Student: How does a nanobody grip a patch made largely of charged side chains and exposed backbone, which water already satisfies? The site is on the small subunit of 3-isopropylmalate dehydratase.

Target: MNFKGNVWKFGDDVSTDAIIPGKYKFDTLDMDKLARHTMEGIDPNFYDKIEEGDLIVSGKNFGCGSSREQAPLVIKHSGISCVLAEGFSRIFYRNSINVGLPILEVPGISDKVEEGDNLSVDIEEGKIVNLTKDEEYKAEPLPDSMLEVLLSGGLSNYIKKHGGFEWDTK

Starting nanobody: DVQLVESGGGVVQPGGSLRLSCVASGYTISNLVMGWYRQAPGKEREKVAHIRTNGDTYYADSAKGRFTISRDESKNTVYLQMNSLRPEDTAAYYCRAHRYSSSNYYWGQGTLVTVSS

Backbone model:
């Protein structure tokens, strides 16, 4: 699972309200419409500017605040390929894996990468190549079980593929 | 590999119009992010517009209201309709395709647009 795209950079403590303002929550979600408001709490033009495959780079505590699954979902449906951060809130990290949004923890990434840099990311190896600066970075690898969930496109797809959560009878 | 061939450039008067075409081969454009970029003499290349795989469009501030990006999937072609052209629009115009699934970028060779009285 490899991605290449332009970096959109944010700071520390990017909350779930910054990712998707609370006023957009609905009982029945049209994800294509909701994803157009991704990151609207910080940059109201974010969705318009990004392309499928672009990346978010952020600092510490990304996804802090409420435990809403809508936050990683709108990032995924906006076309962002993955989020690279110095750290994630624990619940956002779990929810991202479960909805199939690729994430990697990358120590010191905020000091190494600038907005507009072009990155190549190998999720499986935790390898990041900065094509703009000709540098390489190493992410904390995902545990094998979480990687399998991501490669399936999220927890629901993983469960379908394996005939159940805990065992494979095929 | 995706190959891109631009056409439709030329010399026009201020206030005139041109339609640029970019014919893609080797891949279906409905699965690509297609974009137009330009580079004026002595300037860096800049994005003018893009169209995402779902059809959503983006325009740089310099292009909003004057330029329209569109695509014709039956001809595997993306267009840039340029209206109300100004001398500052003079540049080489490049088509770019971005294949998200393979993380590849593809560029055309460019087509020259000159706006002069």
């Amino acid at each position: 699972m490899n991605f290449k795209g332009n970096v959109w950079k944010f700071g520390d403590d990017v909350s779930t309200d910054a990712i998707i303002p609370g006023k957009y929550k609905f009982d029945t979600l049209d994800m294509d419409k909701l994803a157009r408001h991704t990151m609207e709490g910080i940059d109201p033009n974010f969705y318009d500017k990004i392309e499928e495959g672009d990346l978010i780079v952020s600092g510490k505590n990304f996804g802090c605040g409420s435990s809403r699954e809508q936050a990683p979902l709108v990032i995924k449906h906006s076309g962002i390929s993955c989020v690279l951060a110095e750290g994630f809130s624990r619940i956002f990290y779990r929810n991202s894996i479960n909805v199939g949004l690729p994430i990697l923890e990358v120590p010191g990434i905020s000091d190494k990468v600038e907005e507009g840099d072009n990155l190549s990311v190998d999720i499986e190896e935790g390898k990041i190549v900065n094509l703009t600066k000709d540098e390489e970075y190493k992410a904390e690898p995902l545990p094998d079980s979480m990687l399998e969930v991501l490669l399936s496109g999220g927890l629901s797809n993983y469960i379908k593929k394996h005939g159940g959560f805990e065992w494979d009878t095929k | 590999d995706v190959q891109l061939v631009e056409s439709g450039g030329g010399v026009v008067q201020p206030g005139g119009s041109l339609r640029l075409s970019c014919v893609a081969s080797g891949y279906t454009i409905s699965n690509l992010v297609m974009g137009w970029y330009r580079q004026a003499p002595g300037k860096e290349r800049e994005k003018v517009a893009h169209i995402r795989t779902n059809g959503d469009t983006y325009y740089a501030d310099s292009a909003k209201g004057r330029f329209t990006i569109s695509r014709d999937e039956s001809k595997n072609t993306v267009y840039l309709q340029m209206n109300s052209l100004r001398p500052e629009d003079t540049a080489a115009y490049y088509c770019r395709a971005h294949r998200y699934s393979s993380s590849n970028y593809y560029w055309g060779q460019g087509t020259l647009v000159t706006v002069s009285s």

Tutor: It has to replace that water with well-placed partners. All structures and outcomes here are computed rather than measured, each effect coming from a comparison of modelled interfaces. Numbering runs sequentially along each chain, without an antibody scheme. Every mutant is judged against the parent, the best nanobody so far.

Student: In CDR2, D56 forms a salt bridge with target R36 and a hydrogen bond with target Y47. What does D56E do?

Tutor: It is predicted to be severely damaging, leaving no reliable binding pose. The charge is unchanged, so the extra methylene probably carries the carboxylate past the spot where it can meet both partners.

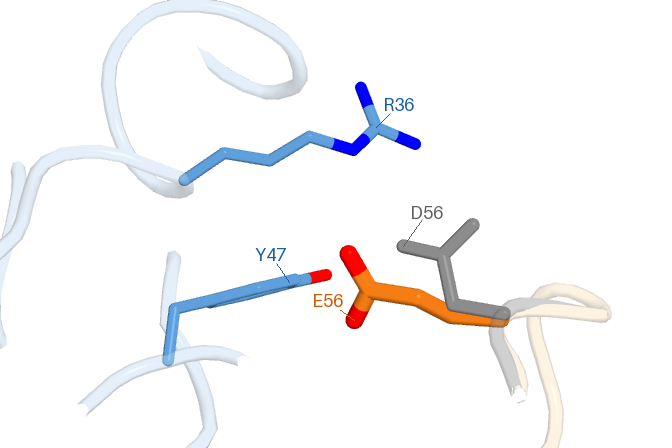
D56E is overlaid on the parent's pose near target R36 and Y47, with the old side chain gray, the new one orange and target residues blue. These views use one predicted model apiece and draw its polar contacts as dashes; the description keeps to bonds found in a majority of the models.

Student: R52, also in CDR2, lies against target Y47 and E52, forms a salt bridge with the latter and hydrogen-bonds to the backbone of target S78. What about R52Y?

Tutor: This is computed to be highly unfavorable, and the complex cannot be placed with confidence. A rigid, neutral ring seems a poor replacement for a flexible cation among these oxygens.

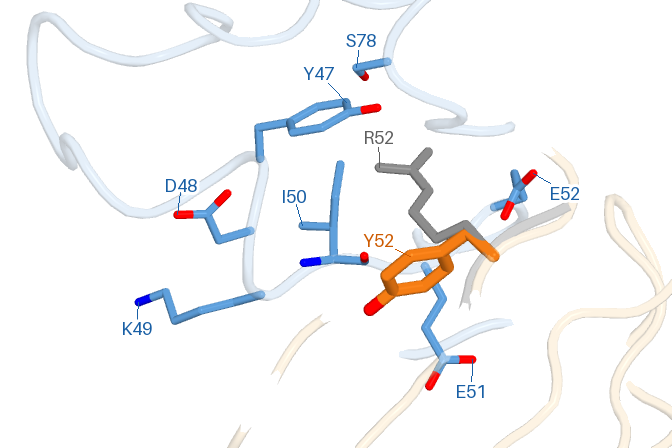
R52Y is overlaid on the parent's pose near target Y47, E52 and S78.

Student: Nearby, the binder's N54 hydrogen-bonds to target Y47. How does N54Y fare?

Tutor: The substitution is predicted to be very damaging, with no trustworthy pose. Tyrosine can hydrogen-bond too, but probably not from where the compact amide does.

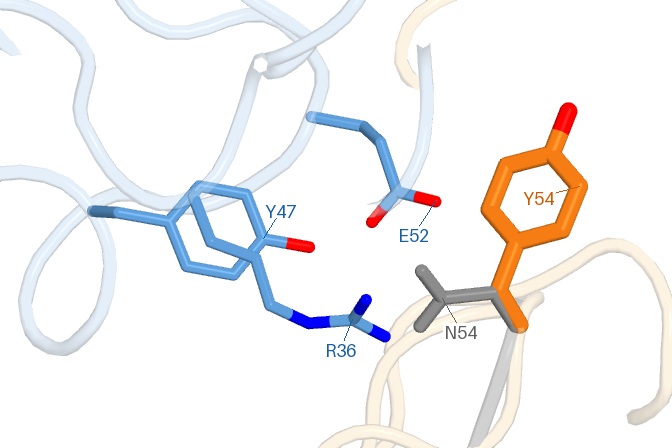
N54Y is overlaid on the parent's pose near target R36, Y47 and E52.

Student: R99 in CDR3 has no lasting contact with the target. And R99E?

Tutor: It is predicted to be advantageous and becomes the parent. E99 makes no lasting contact either, while the binder's Y100 stops touching target F3, G53 and S81. The contacts do not explain the gain, though CDR3 may settle differently.

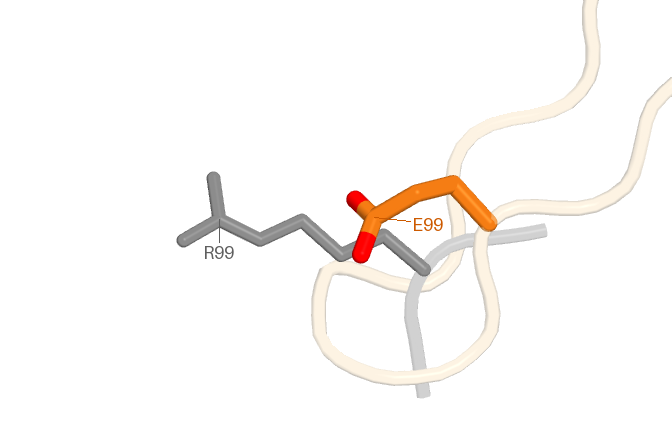
R99E is shown with no target residue close enough to draw.

Student: Y58 in CDR2 rests on target D48 and K49. What happens with Y58P?

Tutor: That is computed to be unfavorable. Proline keeps D48 but loses K49. New hydrogen bonds join binder Y37 to target E51, and binder K47 and R52 to the backbone of target K49 and I50 respectively. They apparently cannot make up for the ring's broad surface.

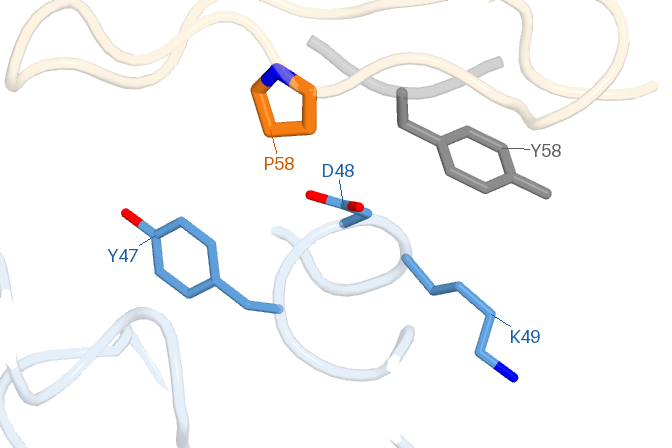
Y58P is shown with target Y47, D48 and K49.

Student: V33 in CDR1 sits against target E51. What of V33S?

Tutor: It is predicted to be strongly damaging, and no dependable pose emerges. A hydroxyl might seem to suit a glutamate, but valine probably supplies a nonpolar support for that side chain's methylenes.

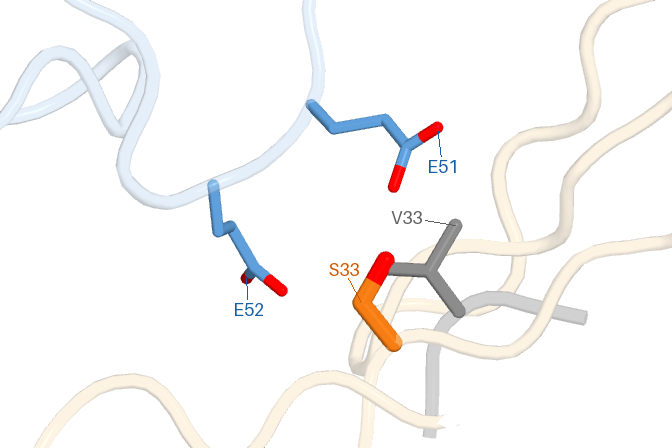
V33S is shown with target E51 and E52.

Student: R96 in CDR3 forms a salt bridge with target E51. How does R96N compare?

Tutor: Asparagine is computed to be unfavorable. It makes no persistent target contact, and the binder's H50 also stops resting on E51. A short, neutral amide presumably lacks both the reach and the charge.

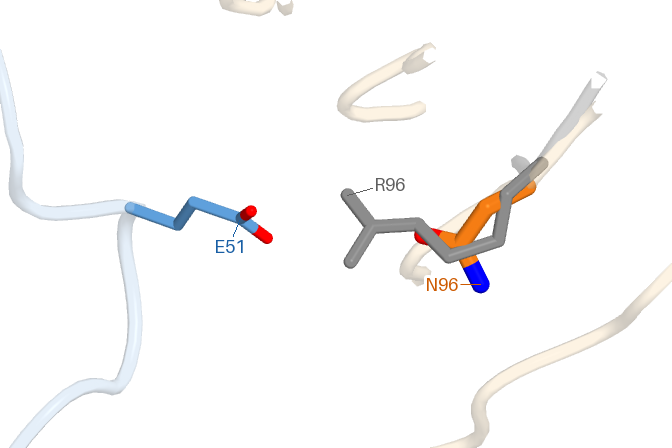
R96N is shown with target E51.

Student: That H50, in CDR2, also hydrogen-bonds to the backbone of target D48. What does H50F do?

Tutor: It is predicted to be heavily damaging, leaving the binding mode uncertain. Phenylalanine is still a flat ring, but it is larger and cannot donate a hydrogen bond, so it may crowd the site and strand a carbonyl.

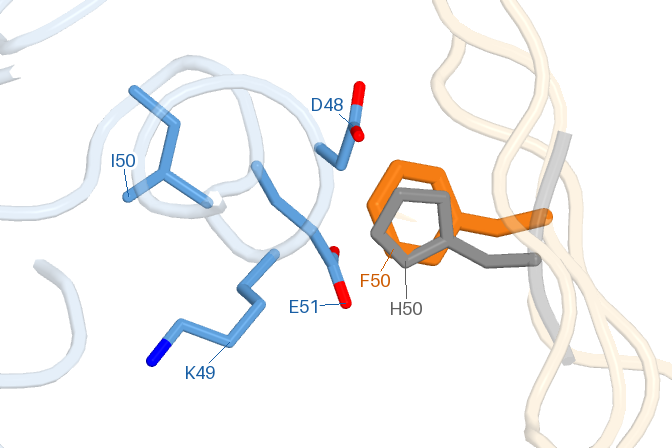
H50F is shown with target D48, K49, I50 and E51.

Student: In this parent, R52 hydrogen-bonds to the backbone of target Y47 and S78, lies against Y47 and keeps its contacts with target E52. What about R52I?

Tutor: The substitution is computed to be very unfavorable. The nanobody adopts a different pose, with I52 against target L131. A hydrocarbon side chain probably has too little to offer the original polar site.

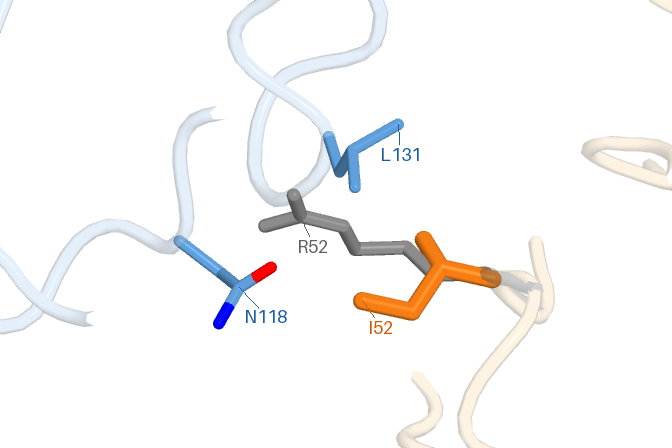
R52I is shown near target N118 and L131, with the parent overlaid on the mutant's pose.

Student: And R52G, at the same arginine?

Tutor: Glycine is predicted to be severely damaging, with no convincing pose. Removing bulk fares as badly as adding a ring, which suggests the position needs a side chain that engages the target.

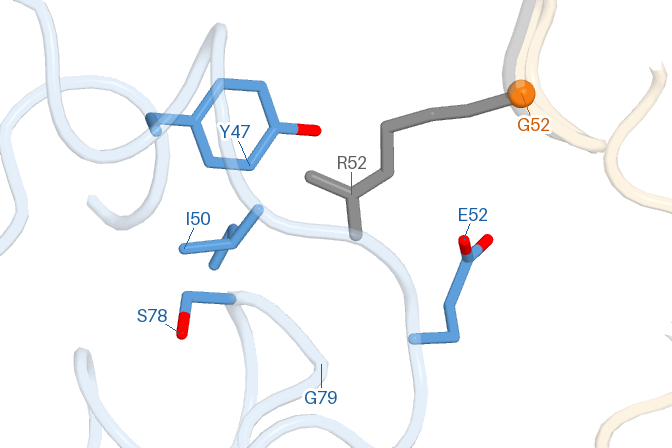
R52G is overlaid on the parent's pose near target Y47, I50, E52 and S78.

Student: What does N54D do to the binder's hydrogen bond with target Y47?

Tutor: It is computed to be strongly unfavorable, and the pose becomes unreliable. Aspartate has nearly the same shape, so the likely trouble is a lost donor or a new negative charge near binder D56 and target E52. Taken with tyrosine, this points to a small, neutral amide.

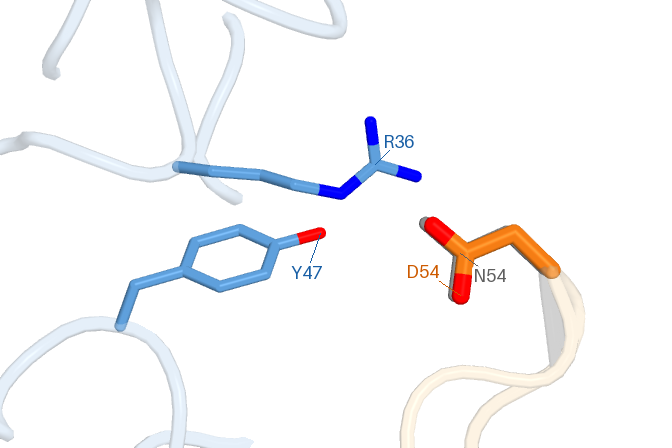
N54D is overlaid on the parent's pose near target R36 and Y47.

Student: What about R52K, at the arginine that meets target Y47, E52 and S78?

Tutor: Lysine is predicted to be advantageous, and the parent is now R52K+R99E. K52 hydrogen-bonds to the backbone of target Y47 and I50, and binder H50 gains contact with target K49. The salt bridge to E52 disappears, so it is evidently dispensable. All the variants here fit a need for a long, cationic donor, with lysine's compact tip perhaps suiting the carbonyls better.

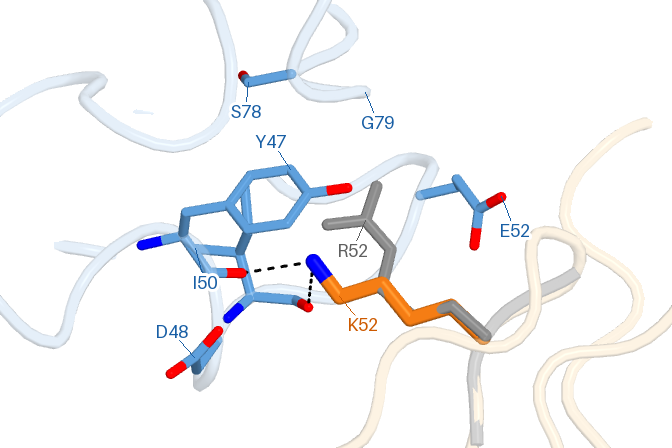
R52K is shown with target Y47, I50, E52 and S78.

Student: The binder's V33 still leans on target E51. How does V33A do?

Tutor: It is computed to be highly unfavorable. Alanine only grazes target E52. Binder H98 trades its hydrogen bond to E51 for one to the E52 backbone, and binder Y100 leaves E52. Binder Y37 gains a hydrogen bond to E51, and K52 settles against target Y47, without rescuing it. Since serine also fares badly, valine's branched bulk seems to be what matters.

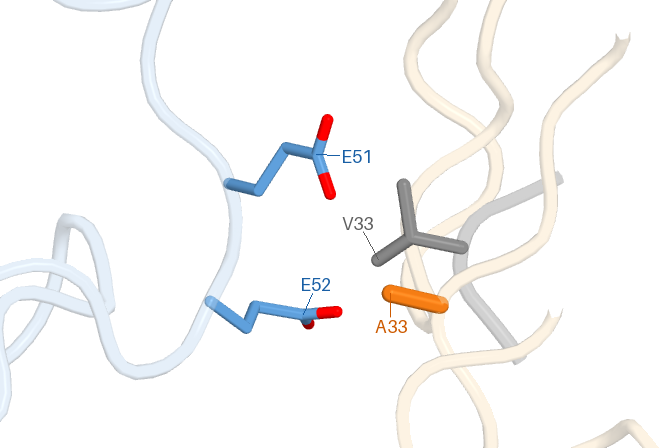
V33A is shown with target E51 and E52.

Student: Y100 in CDR3 lies against target E52. What about Y100R?

Tutor: It is predicted to be tolerated, with little change, so the parent stays. Arginine lies against E52 too, but forms no salt bridge. Either long side chain can apparently provide this contact.

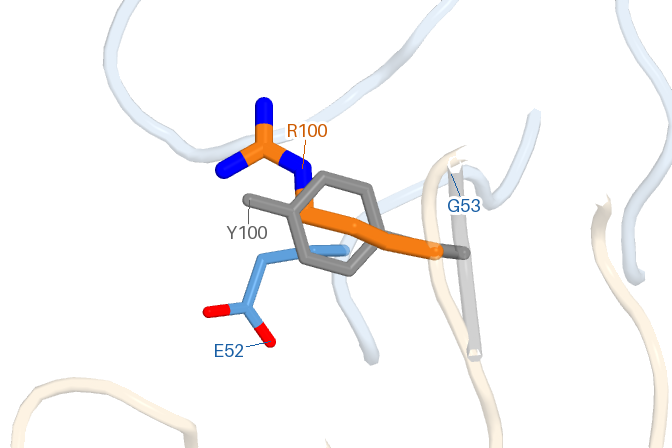
Y100R is shown with target E52 and G53.

Student: What does R96K do to the binder's salt bridge with target E51?

Tutor: The mutant is computed to be unfavorable, although lysine keeps the bridge. Contacts alone do not explain that. With asparagine also worse, arginine's reach and planar, double hydrogen bonding may suit this carboxylate best.

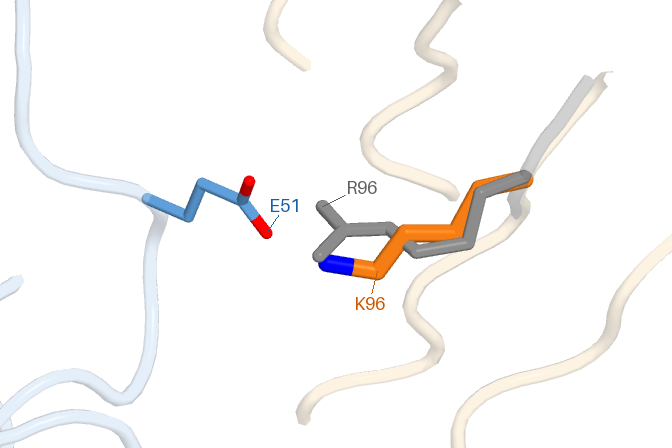
R96K is shown with target E51.

Student: S103 in CDR3 touches target K4 and hydrogen-bonds with it, using the backbone of each residue. And S103G?

Tutor: Glycine is predicted to be advantageous and joins the parent. G103 only brushes K4, but binder N104 now hydrogen-bonds to it. The added flexibility may let the loop present that neighbor.

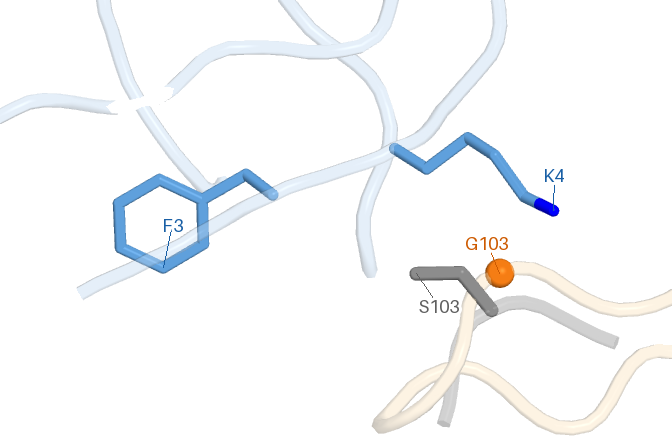
S103G is shown with target F3 and K4.

Student: The binder's Y58 still covers target D48 and K49. How does Y58E fare?

Tutor: It is predicted to be very damaging, with no credible pose. Glutamate could in principle pair with K49, but it gives up the ring and brings negative charge toward D48. Both replacements suggest that broad, uncharged cover matters.

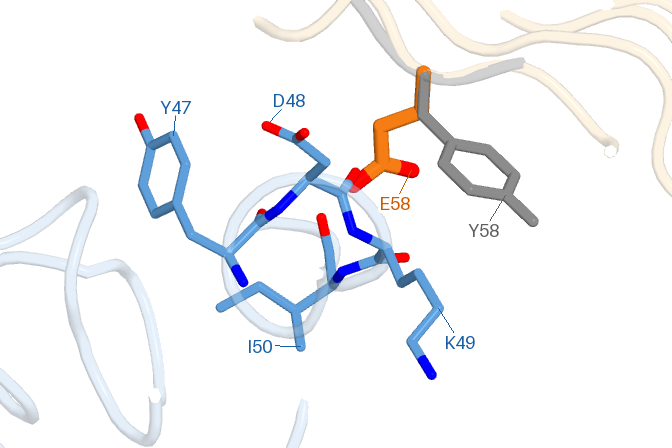
Y58E is overlaid on the parent's pose near target D48 and K49.

Student: With G103 in place, binder Y100 still touches target E52. What does Y100R do in this parent?

Tutor: It is predicted to be tolerated, bringing no real change, and is not kept. Arginine touches target E52, G53 and G79, so more contacts need not mean a better interface.

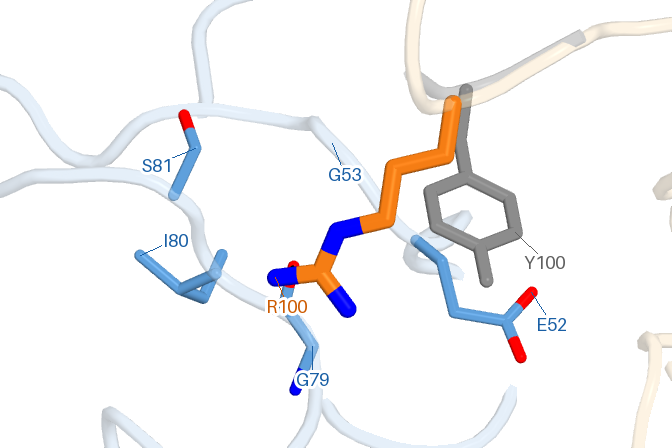
Y100R is shown with target E52, G53 and G79.

Student: Which design comes out best overall?

Tutor: R52K+R99E+S103G, which is computed to be far more favorable than the start and has a confidently modelled interface.

Final nanobody: DVQLVESGGGVVQPGGSLRLSCVASGYTISNLVMGWYRQAPGKEREKVAHIKTNGDTYYADSAKGRFTISRDESKNTVYLQMNSLRPEDTAAYYCRAHEYSSGNYYWGQGTLVTVSS

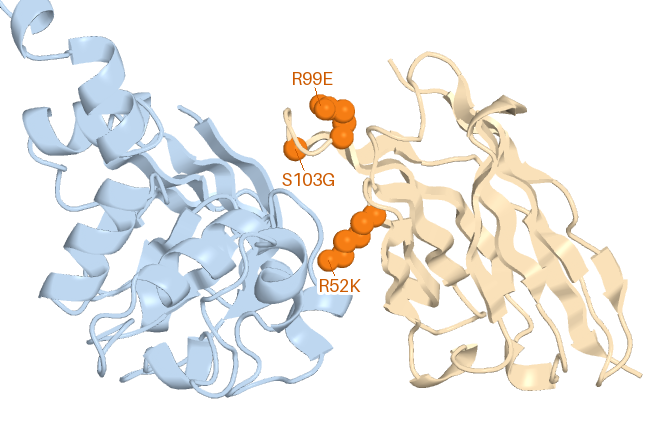
The final complex has the target in pale blue, the binder in pale orange and the side chains that differ from the start as orange spheres.

Student: So what does this target want from a binder?

Tutor: The predictions favor a close fit to the target's stretch from Y47 to E52. Around target E51, they favor branched, nonpolar V33 and arginine at binder position 96. Framework K47 adds a salt bridge and H98 a hydrogen bond there, while binder T53 hydrogen-bonds to target E52, though none of those three is varied.

The target's exposed backbone suits donors, namely the binder's H50 and K52. Target Y47 prefers neutral N54 and short, acidic D56, which also pairs with target R36, while target D48 and K49 prefer the ring of binder Y58. In CDR3, the predictions favor glutamate at 99 and glycine at 103, and accept tyrosine or arginine at 100.

They argue against shrinking V33, removing the donor at H50 or the cation at K52, lengthening D56, enlarging N54, or placing acids at binder positions 54 and 58. Even swaps that keep the charge need separate judgment, since lysine is favored at 52 and arginine at 96.